The target is a conserved protein from Ichthyocystis with a polyketide cyclase/dehydrase and lipid transport domain, and the sequence used may cover just one domain. Its binding site lies mainly on β-strands, bordered by loops and a helix.

Target sequence: MAHIYKEALLTYSAHQVFLVIADIPSYPLFLDWCDEAKIDERPSDNMVCATIGINFHGIKQSFQTQNTMIADQSIELSLLKGPFKRLRGLWLLNPIDNQSLSGCHVSFDIEYEFSHVMLEKAVGPVFDKITNSFVDSFVKRVKDVYGKF

Starting design, a 65-residue minibinder: MSEEEKERLIEFLEILKGKLPEIRKKFSKKGRKVGEKYYLIGPFELPLDASDEDIDELIEEIKKL

Co-folded model of the target and the binder:
Amino acid sequence: MAHIYKEALLTYSAHQVFLVIADIPSYPLFLDWCDEAKIDERPSDNMVCATIGINFHGIKQSFQTQNTMIADQSIELSLLKGPFKRLRGLWLLNPIDNQSLSGCHVSFDIEYEFSHVMLEKAVGPVFDKITNSFVDSFVKRVKDVYGKF
Amino acid sequence: MSEEEKERLIEFLEILKGKLPEIRKKFSKKGRKVGEKYYLIGPFELPLDASDEDIDELIEEIKKL
């Protein structure tokens, strides 16, 4: 069982950050390990099923999650398909505002266990590296989208 | 890093002084765990237990960029 937790303090609003995280089809534009990101189904206004394709140095894997969202507050990822016995992720967004600046606290918490020990040994280091860089990549994307000066 | 980005980040860091313990208590405990000892803030890392003095040191580093 792997458990990765990251936090960031951003000078962008929770709404701005939420929109970047929720824009799944754009992931290949700024995640260099991501060669596919698509919404497969929208069961409701606050729920999507999405496929993420990983291609990192020729190692290819894909997985599907159900993402349950509370606008501007949270995105919960639950495993639908993939090389995992279990996978769960949670983005939390909390505003840090004052009169002059809209910022937020962002956290990403992911737990996963590969379906087989040999698969974990072969693929685990790649996935660990990718998930450790997740928040950094999204922070950069938020700046690229909104930080025009 | 542009001057405007530096100014925005410095302003945000000034706001965080005196507030970081409250932010940590309120937000970090809910999802916290293994692996991280810092907040990501812009291209920098701020320790989860950063003092106001630690924040001031980071501000001075940013001003030098």

The binder's first helix sets F12 against a largely hydrophobic target patch formed by L9, L10, T11, I96 and L101, while binder L40 makes backbone hydrogen bonds with target E7 and L9. All structures and binding outcomes here are computed, not measured. Each variant is made from, and compared with, the reference: the best design so far, initially the starting one.

## Variant 1: R8F, Y39L, L40V

Following R8F, Y39L and L40V, the complex shows greatly impaired predicted binding. In the reference, binder R8 hydrogen-bonds to target T11, Y39 rests on target E7, L9 and H105, and L40 pairs with the target strand. Phenylalanine lacks arginine's hydrogen-bond donors, and the other replacements are smaller than the originals. The variant has no reliable pose, so these possible causes cannot be separated.

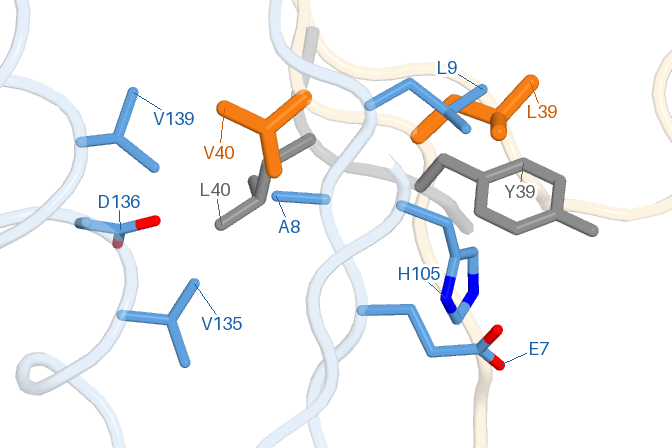
L40V and Y39L laid onto the reference pose near target E7, A8, L9 and H105, with old side chains gray, new ones orange and target residues blue. Each close-up shows one of several predicted models, with close polar atoms joined by dashes; the text follows the consensus of the predictions, so the two can differ.

## Variant 2: E4F, R32L, V34Y

Versus the reference, the variant with E4F, R32L and V34Y is probably the weaker binder. Binder Y34 gains packing on target H3 and I4, but L32 gives up the arginine's contact with target Y5, and F4 finds no lasting partner. Binder E5 also loses its salt bridge to target K143, R8 a hydrogen bond to target T11, and Y39 its contact with target H105. The new packing apparently cannot offset these losses.

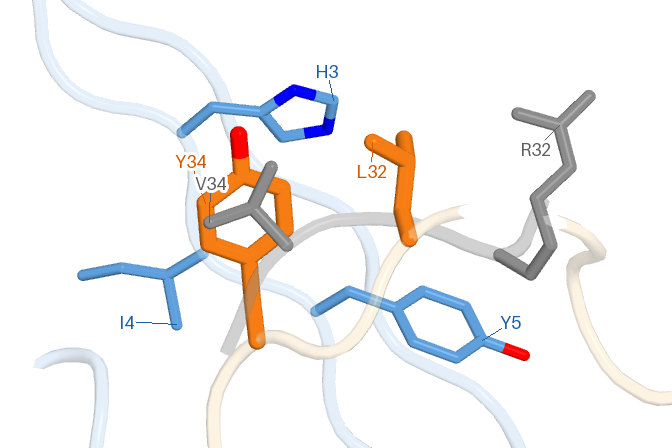
V34Y and R32L beside target H3, I4 and Y5.

## Variant 3: G31A, R32Y, K33Y

Predicted binding deteriorates after G31A, R32Y and K33Y. Binder loop residues R32 and K33 previously lie against target Y5 and H3, and the variant cannot be placed with confidence. Rigid rings may fit here less easily than flexible, charged chains, or the loop may need the backbone freedom of G31.

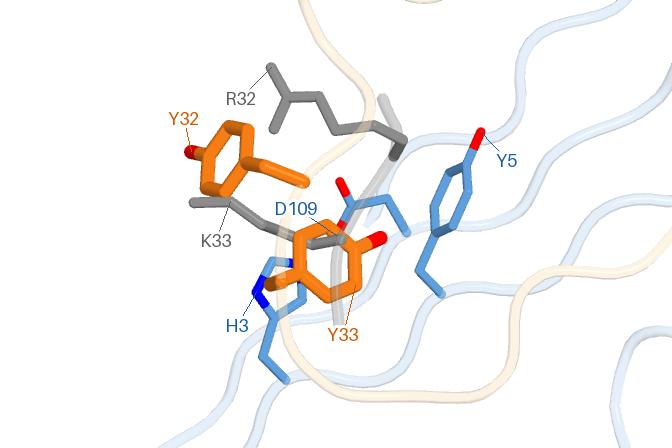
K33Y and R32Y laid onto the reference pose near target H3, Y5 and D109.

## Variant 4: F12Y

With F12Y, affinity for the target will probably decrease. Binder F12 sits among target L9, L10, T11, I96 and L101, whereas the tyrosine variant has no well-defined pose. Only a hydroxyl has been added, which suggests that this greasy patch lacks either the room or a hydrogen-bonding partner for it.

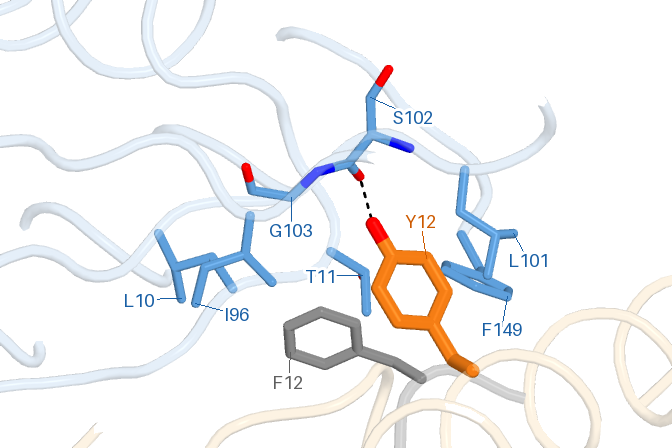
F12Y near target L10, T11, I96 and L101.

## Variant 5: I23V, R32I, G42V

Following I23V, R32I and G42V, modelled binding is severely impaired, and the binder's placement becomes uncertain. In the reference, binder I23 meets target I96, R32 meets target Y5, and G42 grazes target L9. Shortening I23 could loosen the packing, while β-branched residues could strain the loops at 32 and 42.

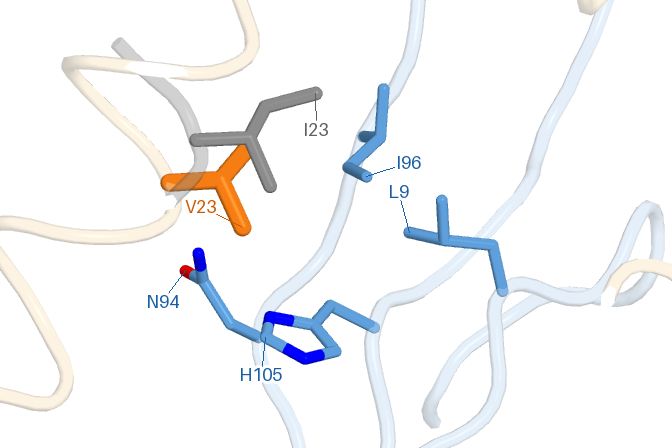
I23V near target L9, N94, I96 and H105.

## Variant 6: I15T, L20V, L40G

The variant with I15T, L20V and L40G is probably a much weaker binder than the reference. All three mutations remove hydrophobic bulk: binder I15 packs against target N98 and L101, L20 brushes target L9, and L40 covers target A8 and D136. Glycine may also make the strand-pairing segment too flexible. No convincing pose remains.

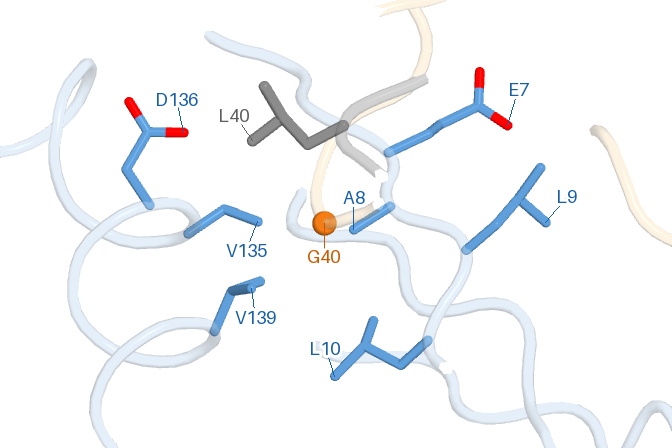
L40G laid onto the reference pose near target E7, A8, L9 and D136.

## Variant 7: F27H, Y39F, I41R

Computed binding deteriorates sharply after F27H, Y39F and I41R, leaving no dependable pose. Binder F27, which lies on target N94 and H105, becomes smaller and more polar, and Y39 loses its hydroxyl. Replacing I41 introduces a charge where the binder packs on target L9. Any of these could contribute.

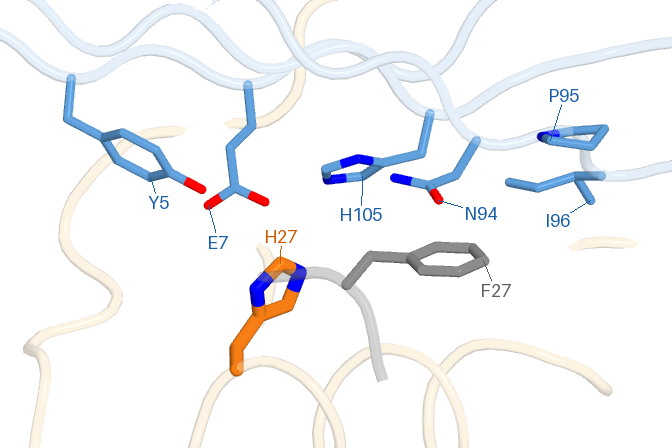
F27H laid onto the reference pose near target N94, I96 and H105.

## Variant 8: L20M

With L20M, affinity will probably increase. Binder L20, in the second helix, only skims target L9, and M20 makes no consistent target contact. The gains appear nearby: binder I23 reaches target H105, K26 reaches N94 and F27 reaches L92, although binder S28 loses its hydrogen bond to target E7. The flexible methionine may act indirectly, letting the helix settle against the target's strands. L20M is carried forward.

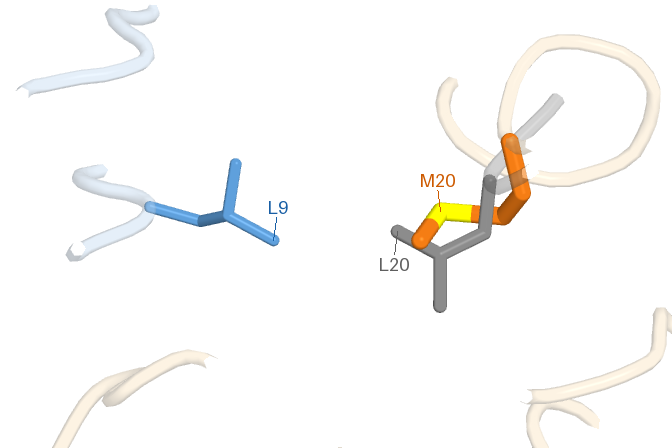
L20M beside target L9.

## Variant 9: S2W

Following S2W, predicted binding is strongly impaired, and the pose is no longer reliable. Binder S2 lies near the chain's start and has no steady partner on the target, so the contacts do not explain this result.

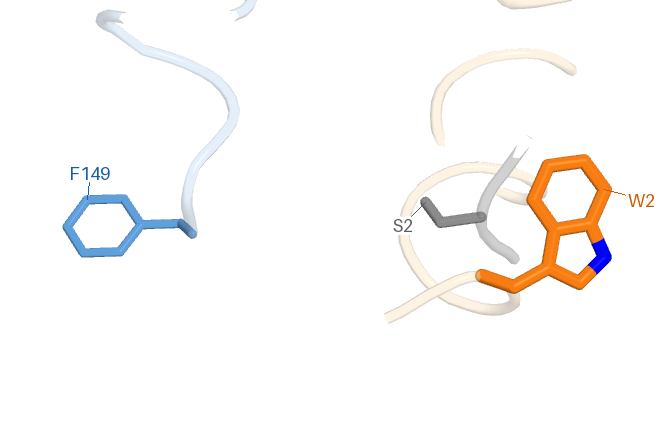
S2W near target F149.

## Variant 10: L9Q, F27V, V34Q

Versus the reference, the variant with binder mutations L9Q, F27V and V34Q probably binds far more weakly. Binder F27 now spreads across target L92, L93, N94, H105, V106 and S107, a surface that valine is unlikely to cover. The glutamines add polarity where binder L9 grazes target T11 and V34 rests on target Y5. With the pose uncertain, their separate effects are unknown.

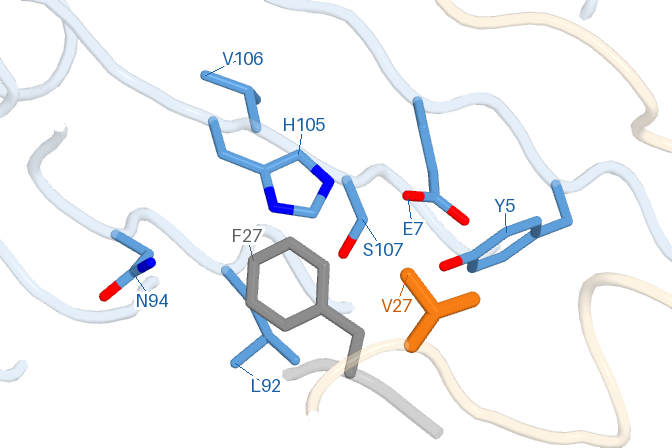
F27V laid onto the reference pose near target L92, N94, H105 and S107.

## Variant 11: I15L, Y39R, F44Y

Predicted binding improves greatly after I15L, Y39R and F44Y, and the pose shifts. Binder Y39 previously lies on target E7, L9 and H105. R39 instead makes the backbone hydrogen bonds to target E7 and L9 first supplied by L40, packs against A8 and V139, and forms a salt bridge with D136. Arginine suits this spot, offering a long aliphatic stem for packing and a positive tip for the aspartate.

Binder L15 keeps target N98 but leaves L101, and position 44 stays off the interface. In the binder's loop, S28 regains target E7, and K29 hydrogen-bonds to target H3 and Y5. A few packing contacts disappear, including binder L16 on target I96 and I23 on target H105. R39 is a plausible source of the gain, though no variant isolates it. All three mutations enter the reference.

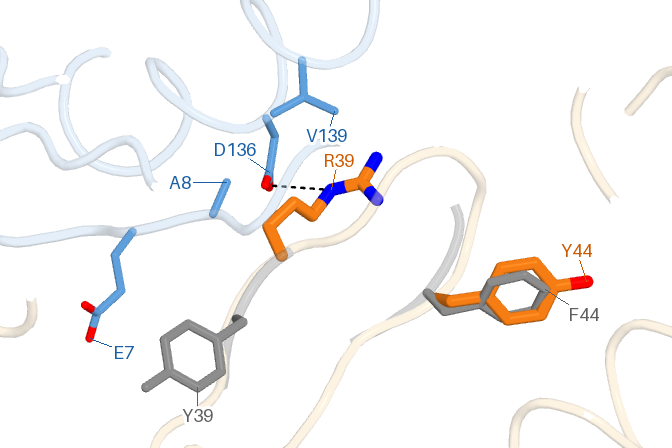
Y39R and F44Y, with the old binder laid onto the new pose, and target E7, A8, D136 and V139.

## Variant 12: E5W, F27H, S28N

With E5W, F27H and S28N, affinity will probably fall steeply. Tryptophan cannot reproduce binder E5's salt bridge with target K143. Histidine again replaces the F27 ring, now on target N94, I96 and H105, and asparagine may not match S28's hydrogen bond to target E7. No trustworthy pose emerges.

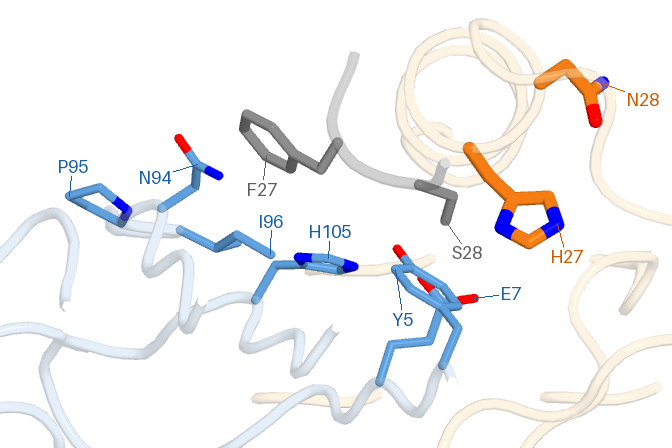
F27H and S28N laid onto the reference pose near target E7, N94, I96 and H105.

## Variant 13: R8Q, L15A, S28A

Following R8Q, L15A and S28A, computed binding is greatly impaired, with no settled pose. Every side chain shrinks. Binder R8 and L15 previously pack on target Y12 and N98, and alanine at 28 lacks the hydroxyl that bonds to target E7. These losses may add up.

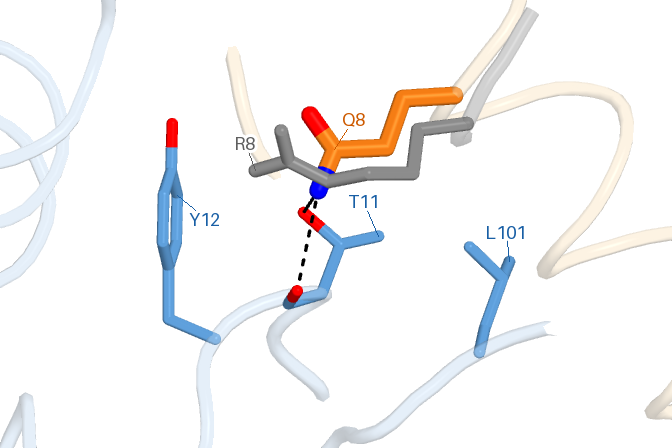
R8Q near target T11, Y12 and L101.

## Variant 14: D49N, E61R, L65A

The variant with D49N, E61R and L65A is probably a stronger binder than the reference. None of these positions holds a target contact before or after, and the only gain is binder K29 packing on target D109. A more positive binder might suit the site's acidic residues, but the contacts offer little explanation. This variant becomes the reference.

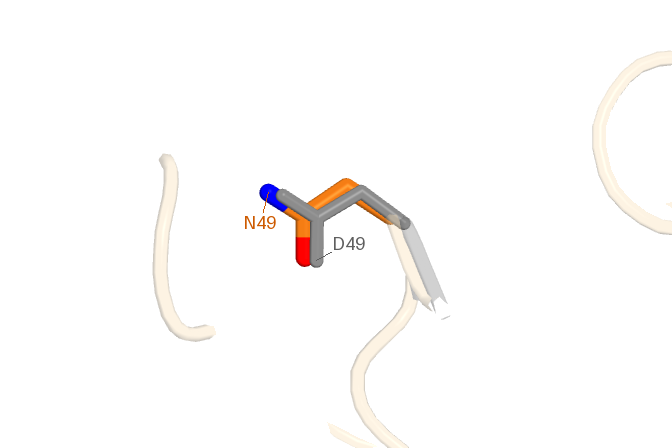
D49N, with no target residue close enough to be drawn.

## Variant 15: F12I, F27S, R39I

Modelled binding deteriorates greatly after F12I, F27S and R39I, and the binder moves. Binder I12 retains most of the hydrophobic patch, but S27 abandons target N94, I96 and H105 to hydrogen-bond with Y5 and E7. Binder I39 still packs on the target strand, yet loses the backbone hydrogen bonds and the salt bridge to target D136. Binder S28 and K29 lose hydrogen bonds too. New contacts, such as binder L15 on target I96, seem poor compensation.

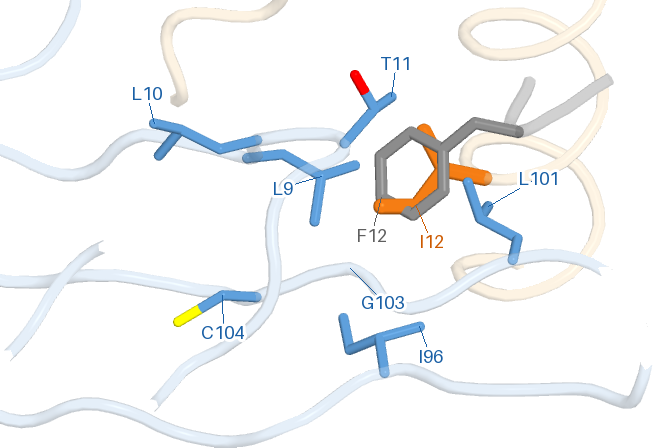
F12I near target L9, T11, I96, L101 and G103.

## Variant 16: K29E

With K29E, affinity will probably decrease. Binder K29 hydrogen-bonds to target H3 and Y5 and forms a salt bridge with target D109. E29 holds none of these contacts, and binder R32 loses its salt bridge to target E7 as well. Repulsion between the glutamate and D109 plausibly displaces the loop.

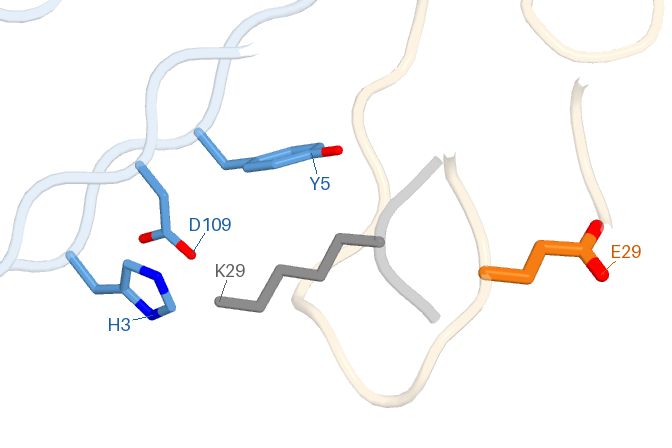
K29E near target H3, Y5 and D109.

## What the target favors

The best design overall is variant 14, carrying I15L, L20M, Y39R, F44Y, D49N, E61R and L65A. It is predicted to bind far better than the starting design, with a confidently modelled interface.

Final sequence: MSEEEKERLIEFLELLKGKMPEIRKKFSKKGRKVGEKYRLIGPYELPLNASDEDIDELIERIKKA

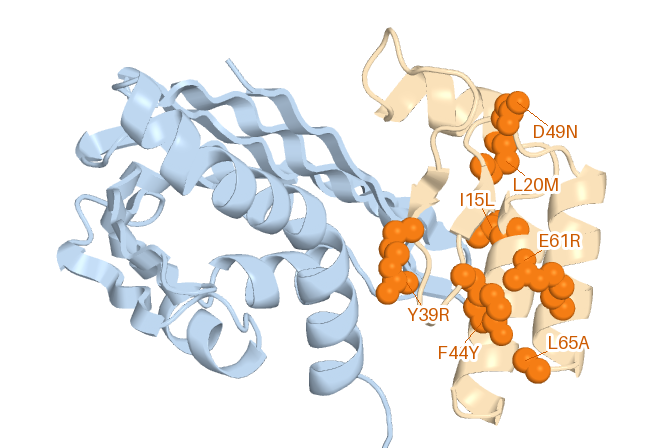
The final complex, with the target pale blue, the binder pale orange and side chains that differ from the start as orange spheres.

The predictions favor a nonpolar center: phenylalanine at binder position 12 on the patch around target L9, I96 and L101, and another at 27 over target N94, I96 and H105. Beside it, binder R39 pairs with the backbone of target E7 and L9, while binder Y38 and L40 pack on target L9. Methionine is preferred to leucine at binder position 20, apparently for indirect reasons.

Around this center, the models favor complementary polar groups: binder K29 for target D109, R39 for D136, R32 and S28 for E7, and E5 for K143. Single mutations argue against tyrosine at binder position 12, glutamate at 29 and tryptophan at 2. Combined mutations suggest, less firmly, avoiding smaller or more polar residues at 27, hydrophobic replacements at 32, and trimming the side chain at 40.